How does a small protein hold on to a surface that is partly oily and partly charged? It has to cover the hydrophobic side chains without crowding them, while leaving the polar groups in contact with water or a suitable partner. That is our problem at a largely helical site on a Crp/Fnr family transcriptional regulator from Bacillales.

Here is the target sequence: MKKETVLSYLKQYSLSTMFPERVQQAMQLETYTGGSLLFSQGEKSDTLYLLVEGKLKVSRLSPEGKRLILAFKSPFDFVGDIEYIRKSTLINTVEAVSTTTVIRIPYEALENNMTNNTKWLQFLLETITHKFELKSHAMNFSLLYAVDVRVASYLLAMTPDDTALDSTLLVDMADLIGTSYRHLNRVLKKFEEQGWILKKRGKITIINRDSMLKQFGNNIYE

And here is our starting minibinder, 64 residues long: MPKDTLLTYKEFLEILIAEAKVVPKEYRALSFFLSVRLFRKNYSLKEKITFGQYEEIVDKVFNF

Computed backbone of the complex, before any changes:
């Protein structure tokens, strides 16, 4: 197997001109086996990682003690960028999903060489604002789409060929669309009264798809 | 699962729903519907996709 270098990866991702040679010389190539922790939530870090091969899982322990997955990262991506900018402890735990190769970049090398580099600052700004857009859209999703719209969209997505949907999944459906089980059932009863769906012995079938599409179909898929 | 494993649209939905349980509650609806939207934008509902293509969809939707 040929040994890849930091420079070869930087060239592959069109980053070789962003970092001066003295920053590149501070970079280290590291490989982790699946399950290895790169970052542990709450700890201090002095390093930024650039993911160049493999896959990372970003997670956080909730106050209730449940581990929640926040993201999967694929090449090319950074972890530790927010903490670098904010000068904070690690917000999340980061774990290799499979054999994963990263470039380790010391915060000190970035601080000493990159704080006045316009390309680097613009790159960080674009990265962070993209992450913000995604989070902003998620925060507003339930405000933009009422529960009945979300229920209709789920039913339409799950039954493209008019097959029956197993109603034993209603608890999971309520959780997935972000509503209570009681509210979900109220909406389903409304749809049944409109003649749009048929509920029969554990099955839900769309019986008037055209009316549902006309009423609801234009919003979430677009 | 191997990246070249073929998935039907129904199998795509089943995996997506099963994995949603570890997604933070405030992101579950958005991540589900955006993933379905990306599938429908890029693939016919009658065509199978690879697990690698499933991962690409999910990564675009939920990448910080």
């Amino acid at each position: 197997m040929k040994k890849e270098t930091v420079l070869s990866y930087l060239k592959q991702y069109s980053l070789s001109t962003m970092f001066p040679e003295r920053v590149q010389q501070a970079m280290q190539l590291e490989t982790y086996t699946g399950g290895s922790l790169l970052f542990s939530q709450g700890e201090k870090s002095d390093t930024l990682y650039l993911l160049v091969e493999g896959k990372l899982k970003v997670s956080r322990l909730s106050p209730e003690g449940k581990r929640l997955i926040l993201a999967f990262k694929s090449p090319f991506d950074f972890v530790g960028d927010i903490e670098y900018i904010r000068k904070s402890t690690l917000i999340n735990t980061v774990e290799a999903v499979s054999t994963t190769t990263v470039i380790r970049i010391p915060y000190e090398a970035l601080e000493n060489n990159m704080t006045n580099n316009t390309k680097w600052l613009q790159f960080l700004l674009e990265t962070i604002t993209h992450k913000f857009e995604l989070k902003s859209h998620a925060m507003n999703f339930s405000l933009l789409y009422a529960v009945d719209v979300r229920v209709a969209s789920y039913l339409l997505a799950m039954t493209p060929d008019d097959t029956a949907l197993d109603s034993t999944l209603l608890v999971d459906m309520a959780d997935l669309i972000g509503t209570s089980y009681r509210h979900l059932n109220r909406v389903l009863k409304k749809f049944e009264e409109q003649g749009w769906i048929l509920k029969k012995r554990g099955k839900i079938t769309i019986i008037n798809r055209d009316s549902m599409l006309k009423q609801f179909g234009n919003n979430i898929y677009e | 699962m191997p990246k070249d494993t073929l998935l039907t649209y129904k199998e795509f939905l089943e995996i997506l729903i099963a994995e949603a349980k570890v997604v933070p509650k405030e992101y579950r609806a958005l991540s589900f519907f955006l993933s379905v939207r990306l599938f429908r934008k890029n693939y016919s509902l009658k065509e199978k996709i690879t697990f690698g293509q499933y991962e690409e969809i999910v990564d675009k939707v939920f990448n910080f």

Every structure and outcome we discuss comes from computation, and none from measurement.

The binder's second helix supplies much of the contact, with the first and third helices and the loops adding more. We compare each variant with the best design so far, which we call the template.

## Variant 1: Leu13Phe

We begin in the binder's first helix, where Leu13 rests against target Met158. The predicted affinity for Leu13Phe is compromised. The variant cannot be placed on the target reliably, so we have no new contacts to read. Perhaps a rigid ring fits poorly where leucine sits. We keep leucine.

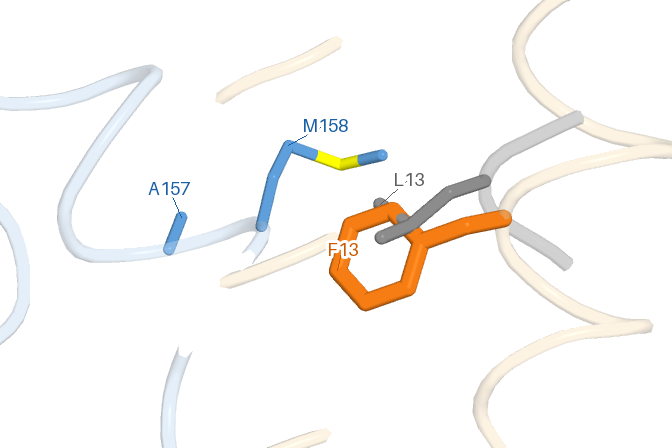
Leu13Phe, with the old side chain in gray, the new one in orange, and target Ala157 and Met158 in blue. Dashes in these pictures mark polar contacts in a single prediction; some don't hold up in repeat predictions, and the text doesn't count them.

## Variant 2: Val23Met

Binder Val23, in the loop after the first helix, only grazes target Ile69. Val23Met, compared with the template, is predicted to enhance affinity for the target. Yet methionine finds no lasting partner. Elsewhere, binder Phe32 and Phe62 gain contact with target Met158 and Leu134, respectively, while binder Val22 lets go of target Ile69. The benefit may be indirect, through a shift in how the binder sits. Met23 joins the template.

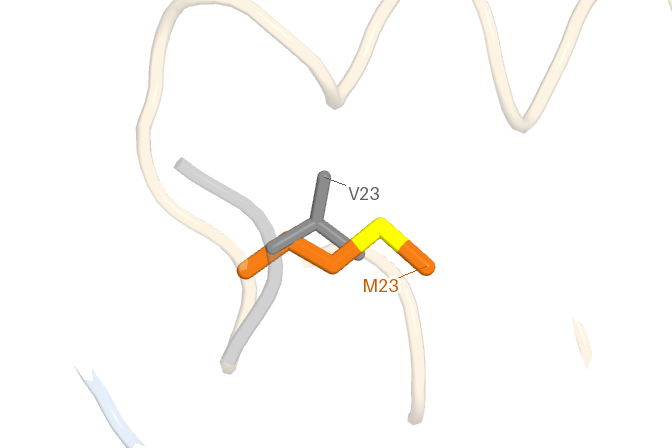
Val23Met, with the old binder laid onto the new pose and no target residue near enough to draw.

## Variant 3: Arg28Leu

In the second helix, binder Arg28 lies against target Asp175 and forms a salt bridge with it. The Arg28Leu variant brings no predicted gain and no loss. Leucine touches target Asp175 and Leu176, so nonpolar contact may make up for the missing charge pair. The template keeps arginine.

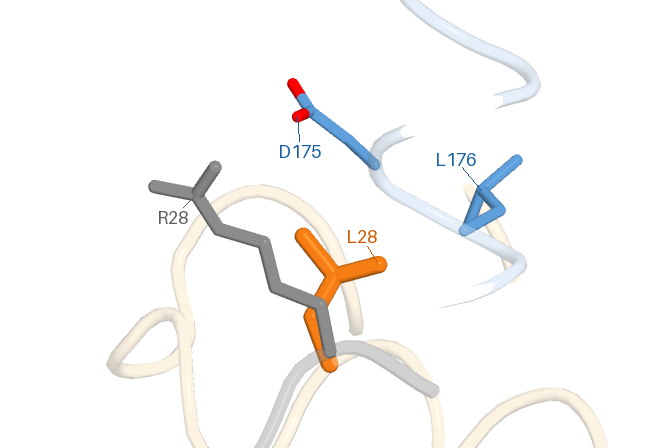
Arg28Leu beside target Asp175 and Leu176.

## Variant 4: Phe33Trp

Further along that helix, binder Phe33 nestles among target Phe141, Arg150, Ser153, Tyr154 and Ile177. Here Phe33Trp lowers predicted binding sharply. No dependable arrangement of the complex emerges. A likely reading is that this pocket accommodates a single ring but lacks room for tryptophan's fused pair. Phenylalanine stays.

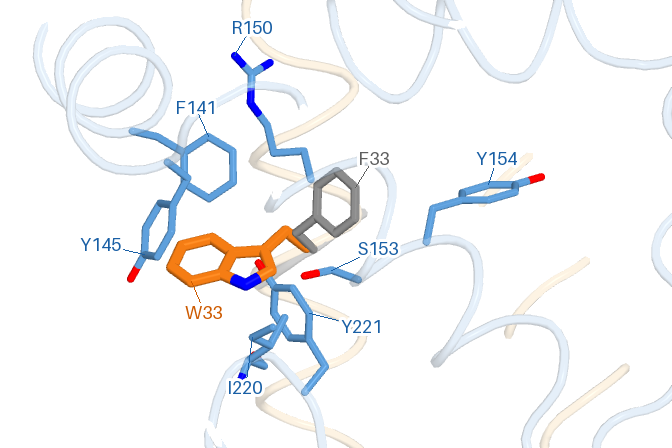
Phe33Trp laid onto the earlier pose, among target residues including Phe141, Tyr145, Arg150, Ser153 and Tyr154.

## Variant 5: Phe62Tyr

Now to the third helix, where binder Phe62 leans on target Leu134 and makes a backbone hydrogen bond to target His130. The Phe62Tyr variant's modelled grip is looser than before. Tyrosine only brushes Leu134, and binder Phe64 loses contact with target Glu133 and Leu134. The added hydroxyl, which is costly to bury without a partner, may unsettle this end of the binder. We retain phenylalanine.

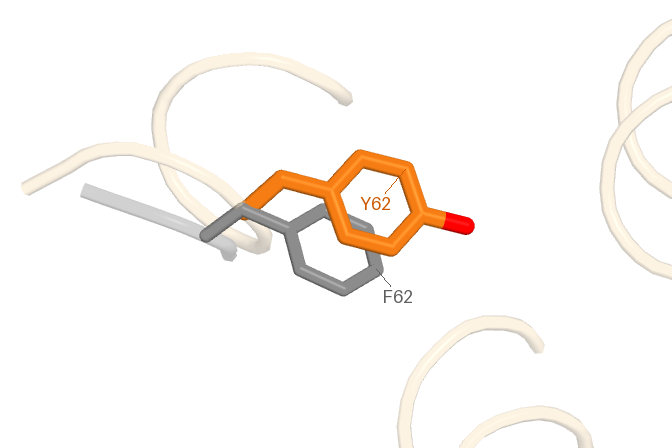
Phe62Tyr, with the old binder overlaid on the new pose and no target residue within drawing range.

## Variant 6: Glu26Asp

Binder Glu26, early in the second helix, forms a salt bridge with target Lys135. With Glu26Asp, the complex is predicted to hold about as well as before. The shorter acid gives up the bridge and just skims target Ser142, which suggests that this particular pairing is dispensable. Glutamate remains in the template.

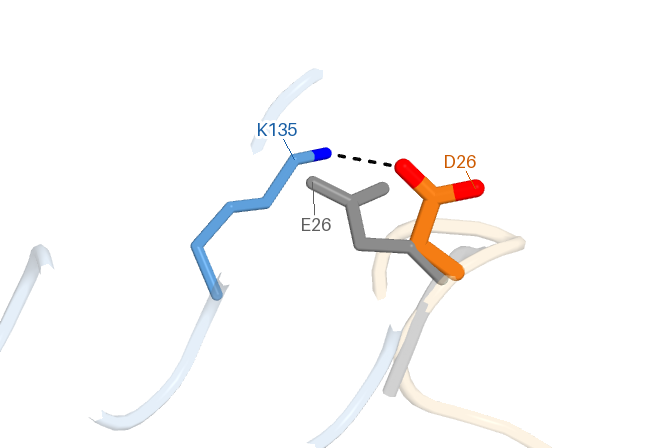
Glu26Asp shown with target Lys135.

## Variant 7: Phe64Ala

The binder's terminal residue, Phe64, lies across target Glu133, Leu134 and His137. The computed affinity for Phe64Ala is essentially unaltered. Alanine makes only glancing contact with target His130, while binder Tyr9 regains packing against target Ala157. The terminal ring apparently contributes less than its contacts would suggest. We leave the template as it is.

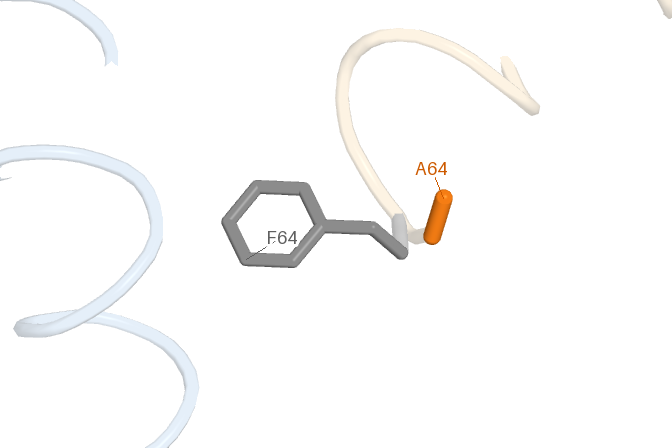
Phe64Ala, with the old binder placed on the new pose and no target residue close enough to show.

## Variant 8: Arg37Lys

Back in the second helix, binder Arg37 sits against target Tyr221. Arg37Lys, compared with the template, is predicted to enhance affinity. Lysine keeps that contact and donates a hydrogen bond to the backbone of target Ile220, although binder Arg28 loses its salt bridge. The compact amino group may reach the backbone more comfortably than arginine's broad tip, while carrying the same charge. We carry Lys37 forward.

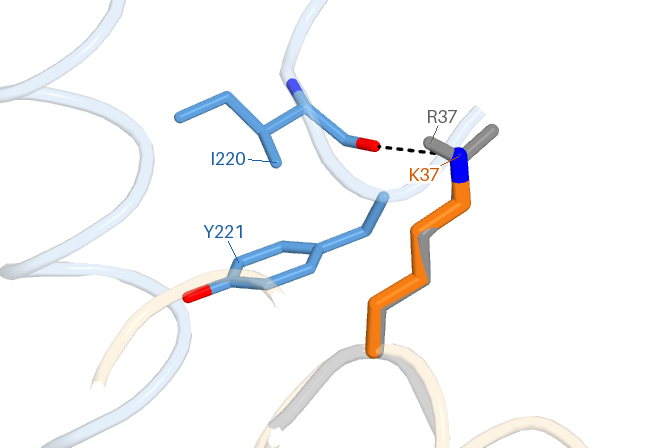
Arg37Lys near target Ile220 and Tyr221, with the old binder laid onto the new pose.

## Variant 9: Val36Met

Next door, binder Val36 also touches target Tyr221. The Val36Met variant is a keeper, predicted to bind the target better. Methionine settles against target Ala157 instead. Binder Ala29 and Phe33 gain contact with target Ile177 and Tyr145, respectively, and the salt bridge from binder Arg28 returns, though some other contacts go. A longer, flexible side chain plausibly seats the helix better. Met36 enters the template.

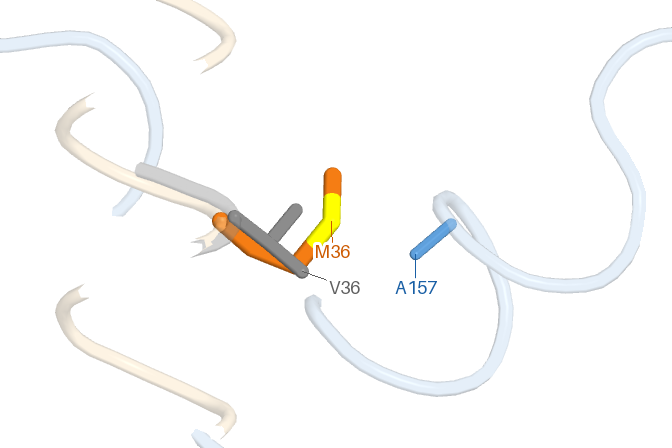
Val36Met beside target Ala157, with the old binder overlaid on the new pose.

## Variant 10: Glu26Leu

We return to binder Glu26, still paired with target Lys135. Here Glu26Leu lowers computed binding by a large margin. Leucine has no stable contact with the target, and distant hydrogen bonds from binder Lys37 and Arg40 to the target backbone disappear. Remember that aspartate also gives up the salt bridge, at no clear cost. So the trouble more likely lies in replacing an acidic, water-loving group with a hydrophobic one. We keep glutamate.

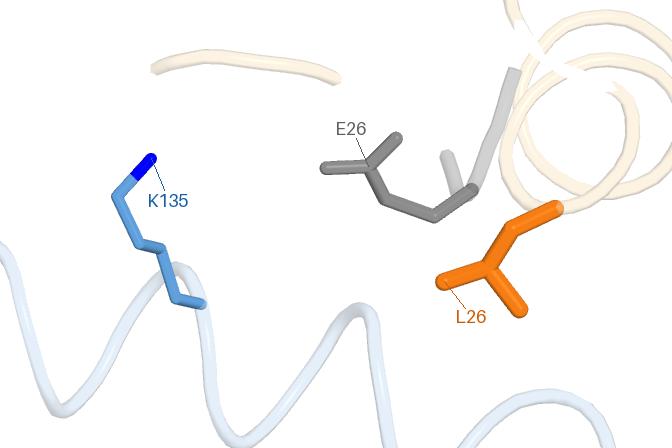
Glu26Leu shown with target Lys135.

## Variant 11: Arg28Thr

In the current template, binder Arg28 pairs its charge with target Asp175. The Arg28Thr variant's predicted grip is no tighter or looser than before. Threonine meets target Leu176, as does binder Phe32. As with leucine here, added packing may offset the lost salt bridge. The edit is not carried forward.

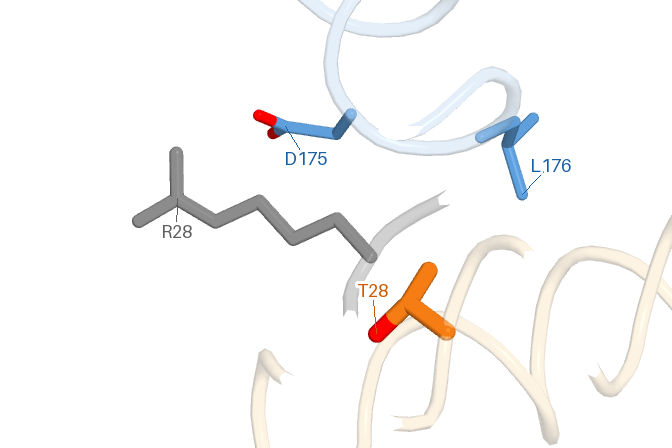
Arg28Thr alongside target Asp175 and Leu176.

## Variant 12: Arg40Thr

Late in the second helix, binder Arg40 hydrogen-bonds to both the backbone and side chain of target Ser153, and rests on target Ile220 and Tyr221. With Arg40Thr, the modelled complex stays about as strong. Threonine retains only the Tyr221 contact, while binder Lys37 gains a hydrogen bond to the backbone of target Ile220. That may compensate, or arginine's bonds may offer little over bonds to water. Arginine stays.

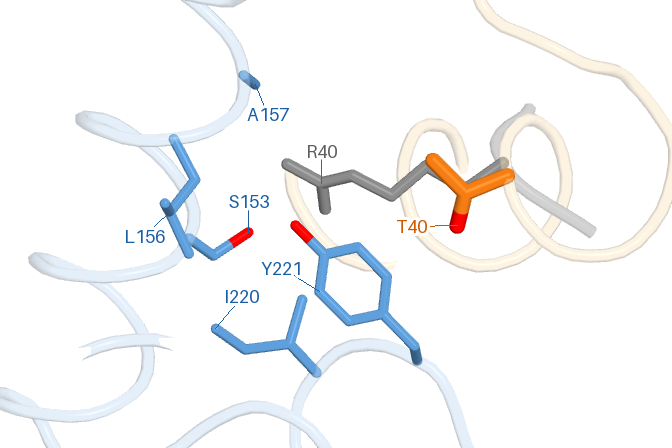
Arg40Thr among target Ser153, Leu156, Ala157, Ile220 and Tyr221.

## Variant 13: Tyr27Phe

Binder Tyr27, in the same helix, lays its ring on target Leu134 and Ala138 and hydrogen-bonds to target Lys135. Tyr27Phe, compared with the template, is predicted to preserve affinity. The ring contacts survive without the hydrogen bond, so the hydroxyl seems to add little. The template keeps tyrosine.

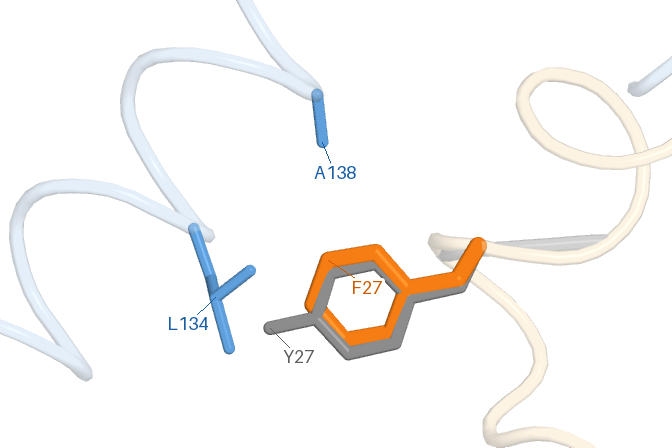
Tyr27Phe near target Leu134 and Ala138, with the old binder laid onto the new pose.

## Variant 14: Arg28Tyr

Consider again binder Arg28 and its salt bridge to target Asp175. The expected affinity for Arg28Tyr is compromised. Tyrosine contacts target Asp175 and Leu176, binder Lys25 takes over the bridge, and binder Leu45 parts from target Pro160. Since leucine and threonine are tolerated, lost charge alone is an unlikely cause. The bulky ring may be responsible, but the contacts do not settle it. We retain arginine.

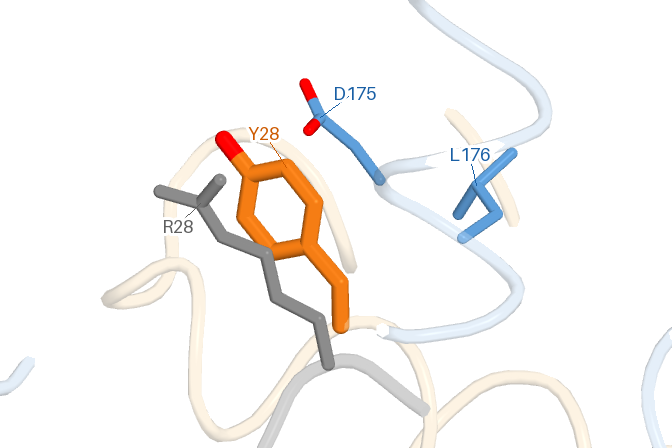
Arg28Tyr next to target Asp175 and Leu176.

## Variant 15: Lys21Arg

In the first helix, binder Lys21 lies against target Asp172 in a salt bridge. The Lys21Arg variant is one to drop, predicted to bind the target worse. Arginine still touches Asp172 but forms no bridge, and binder Val61 loses its backbone hydrogen bond to target His137. Geometry, it seems, matters here as well as charge. Lysine stays.

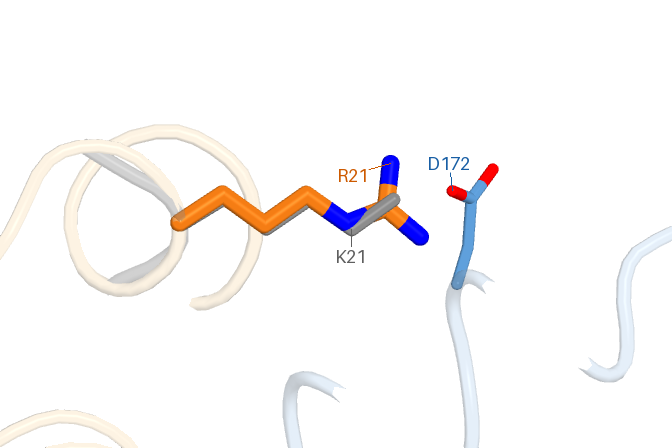
Lys21Arg beside target Asp172, with the old binder overlaid on the new pose.

## The design and its interface

The best design overall carries Val23Met+Val36Met+Arg37Lys. Its interface is confidently modelled, and it is predicted to bind far better than the starting design.

Here is its sequence: MPKDTLLTYKEFLEILIAEAKVMPKEYRALSFFLSMKLFRKNYSLKEKITFGQYEEIVDKVFNF

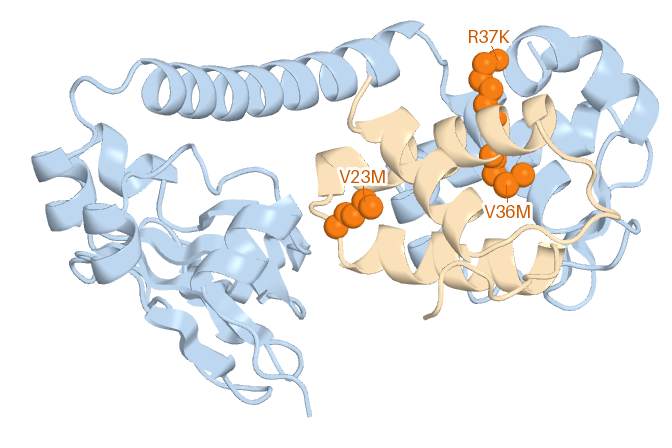
The whole final complex, with the target in pale blue, the binder in pale orange, and side chains that differ from the start as orange spheres.

So what does this target want? The predictions favor a closely fitted hydrophobic face, with binder Phe33 in the pocket around target Phe141, binder Met36 on target Ala157, binder Leu13 on target Met158, and binder Phe62 on target Leu134. They also favor methionine at binder position 23, apparently for indirect reasons.

Around that face, they prefer lysine to arginine at binder positions 21 and 37, facing target Asp172 and the target backbone, respectively, and they accept either acid at position 26. The binder has some freedom elsewhere: phenylalanine at 27, leucine or threonine at 28, threonine at 40 and alanine at 64 are each tolerated singly.

What the predictions disfavor in the binder is a ring at 13 or 28, an added hydroxyl at 62 and, above all, a larger ring at 33 or hydrophobic leucine in place of the acid at 26.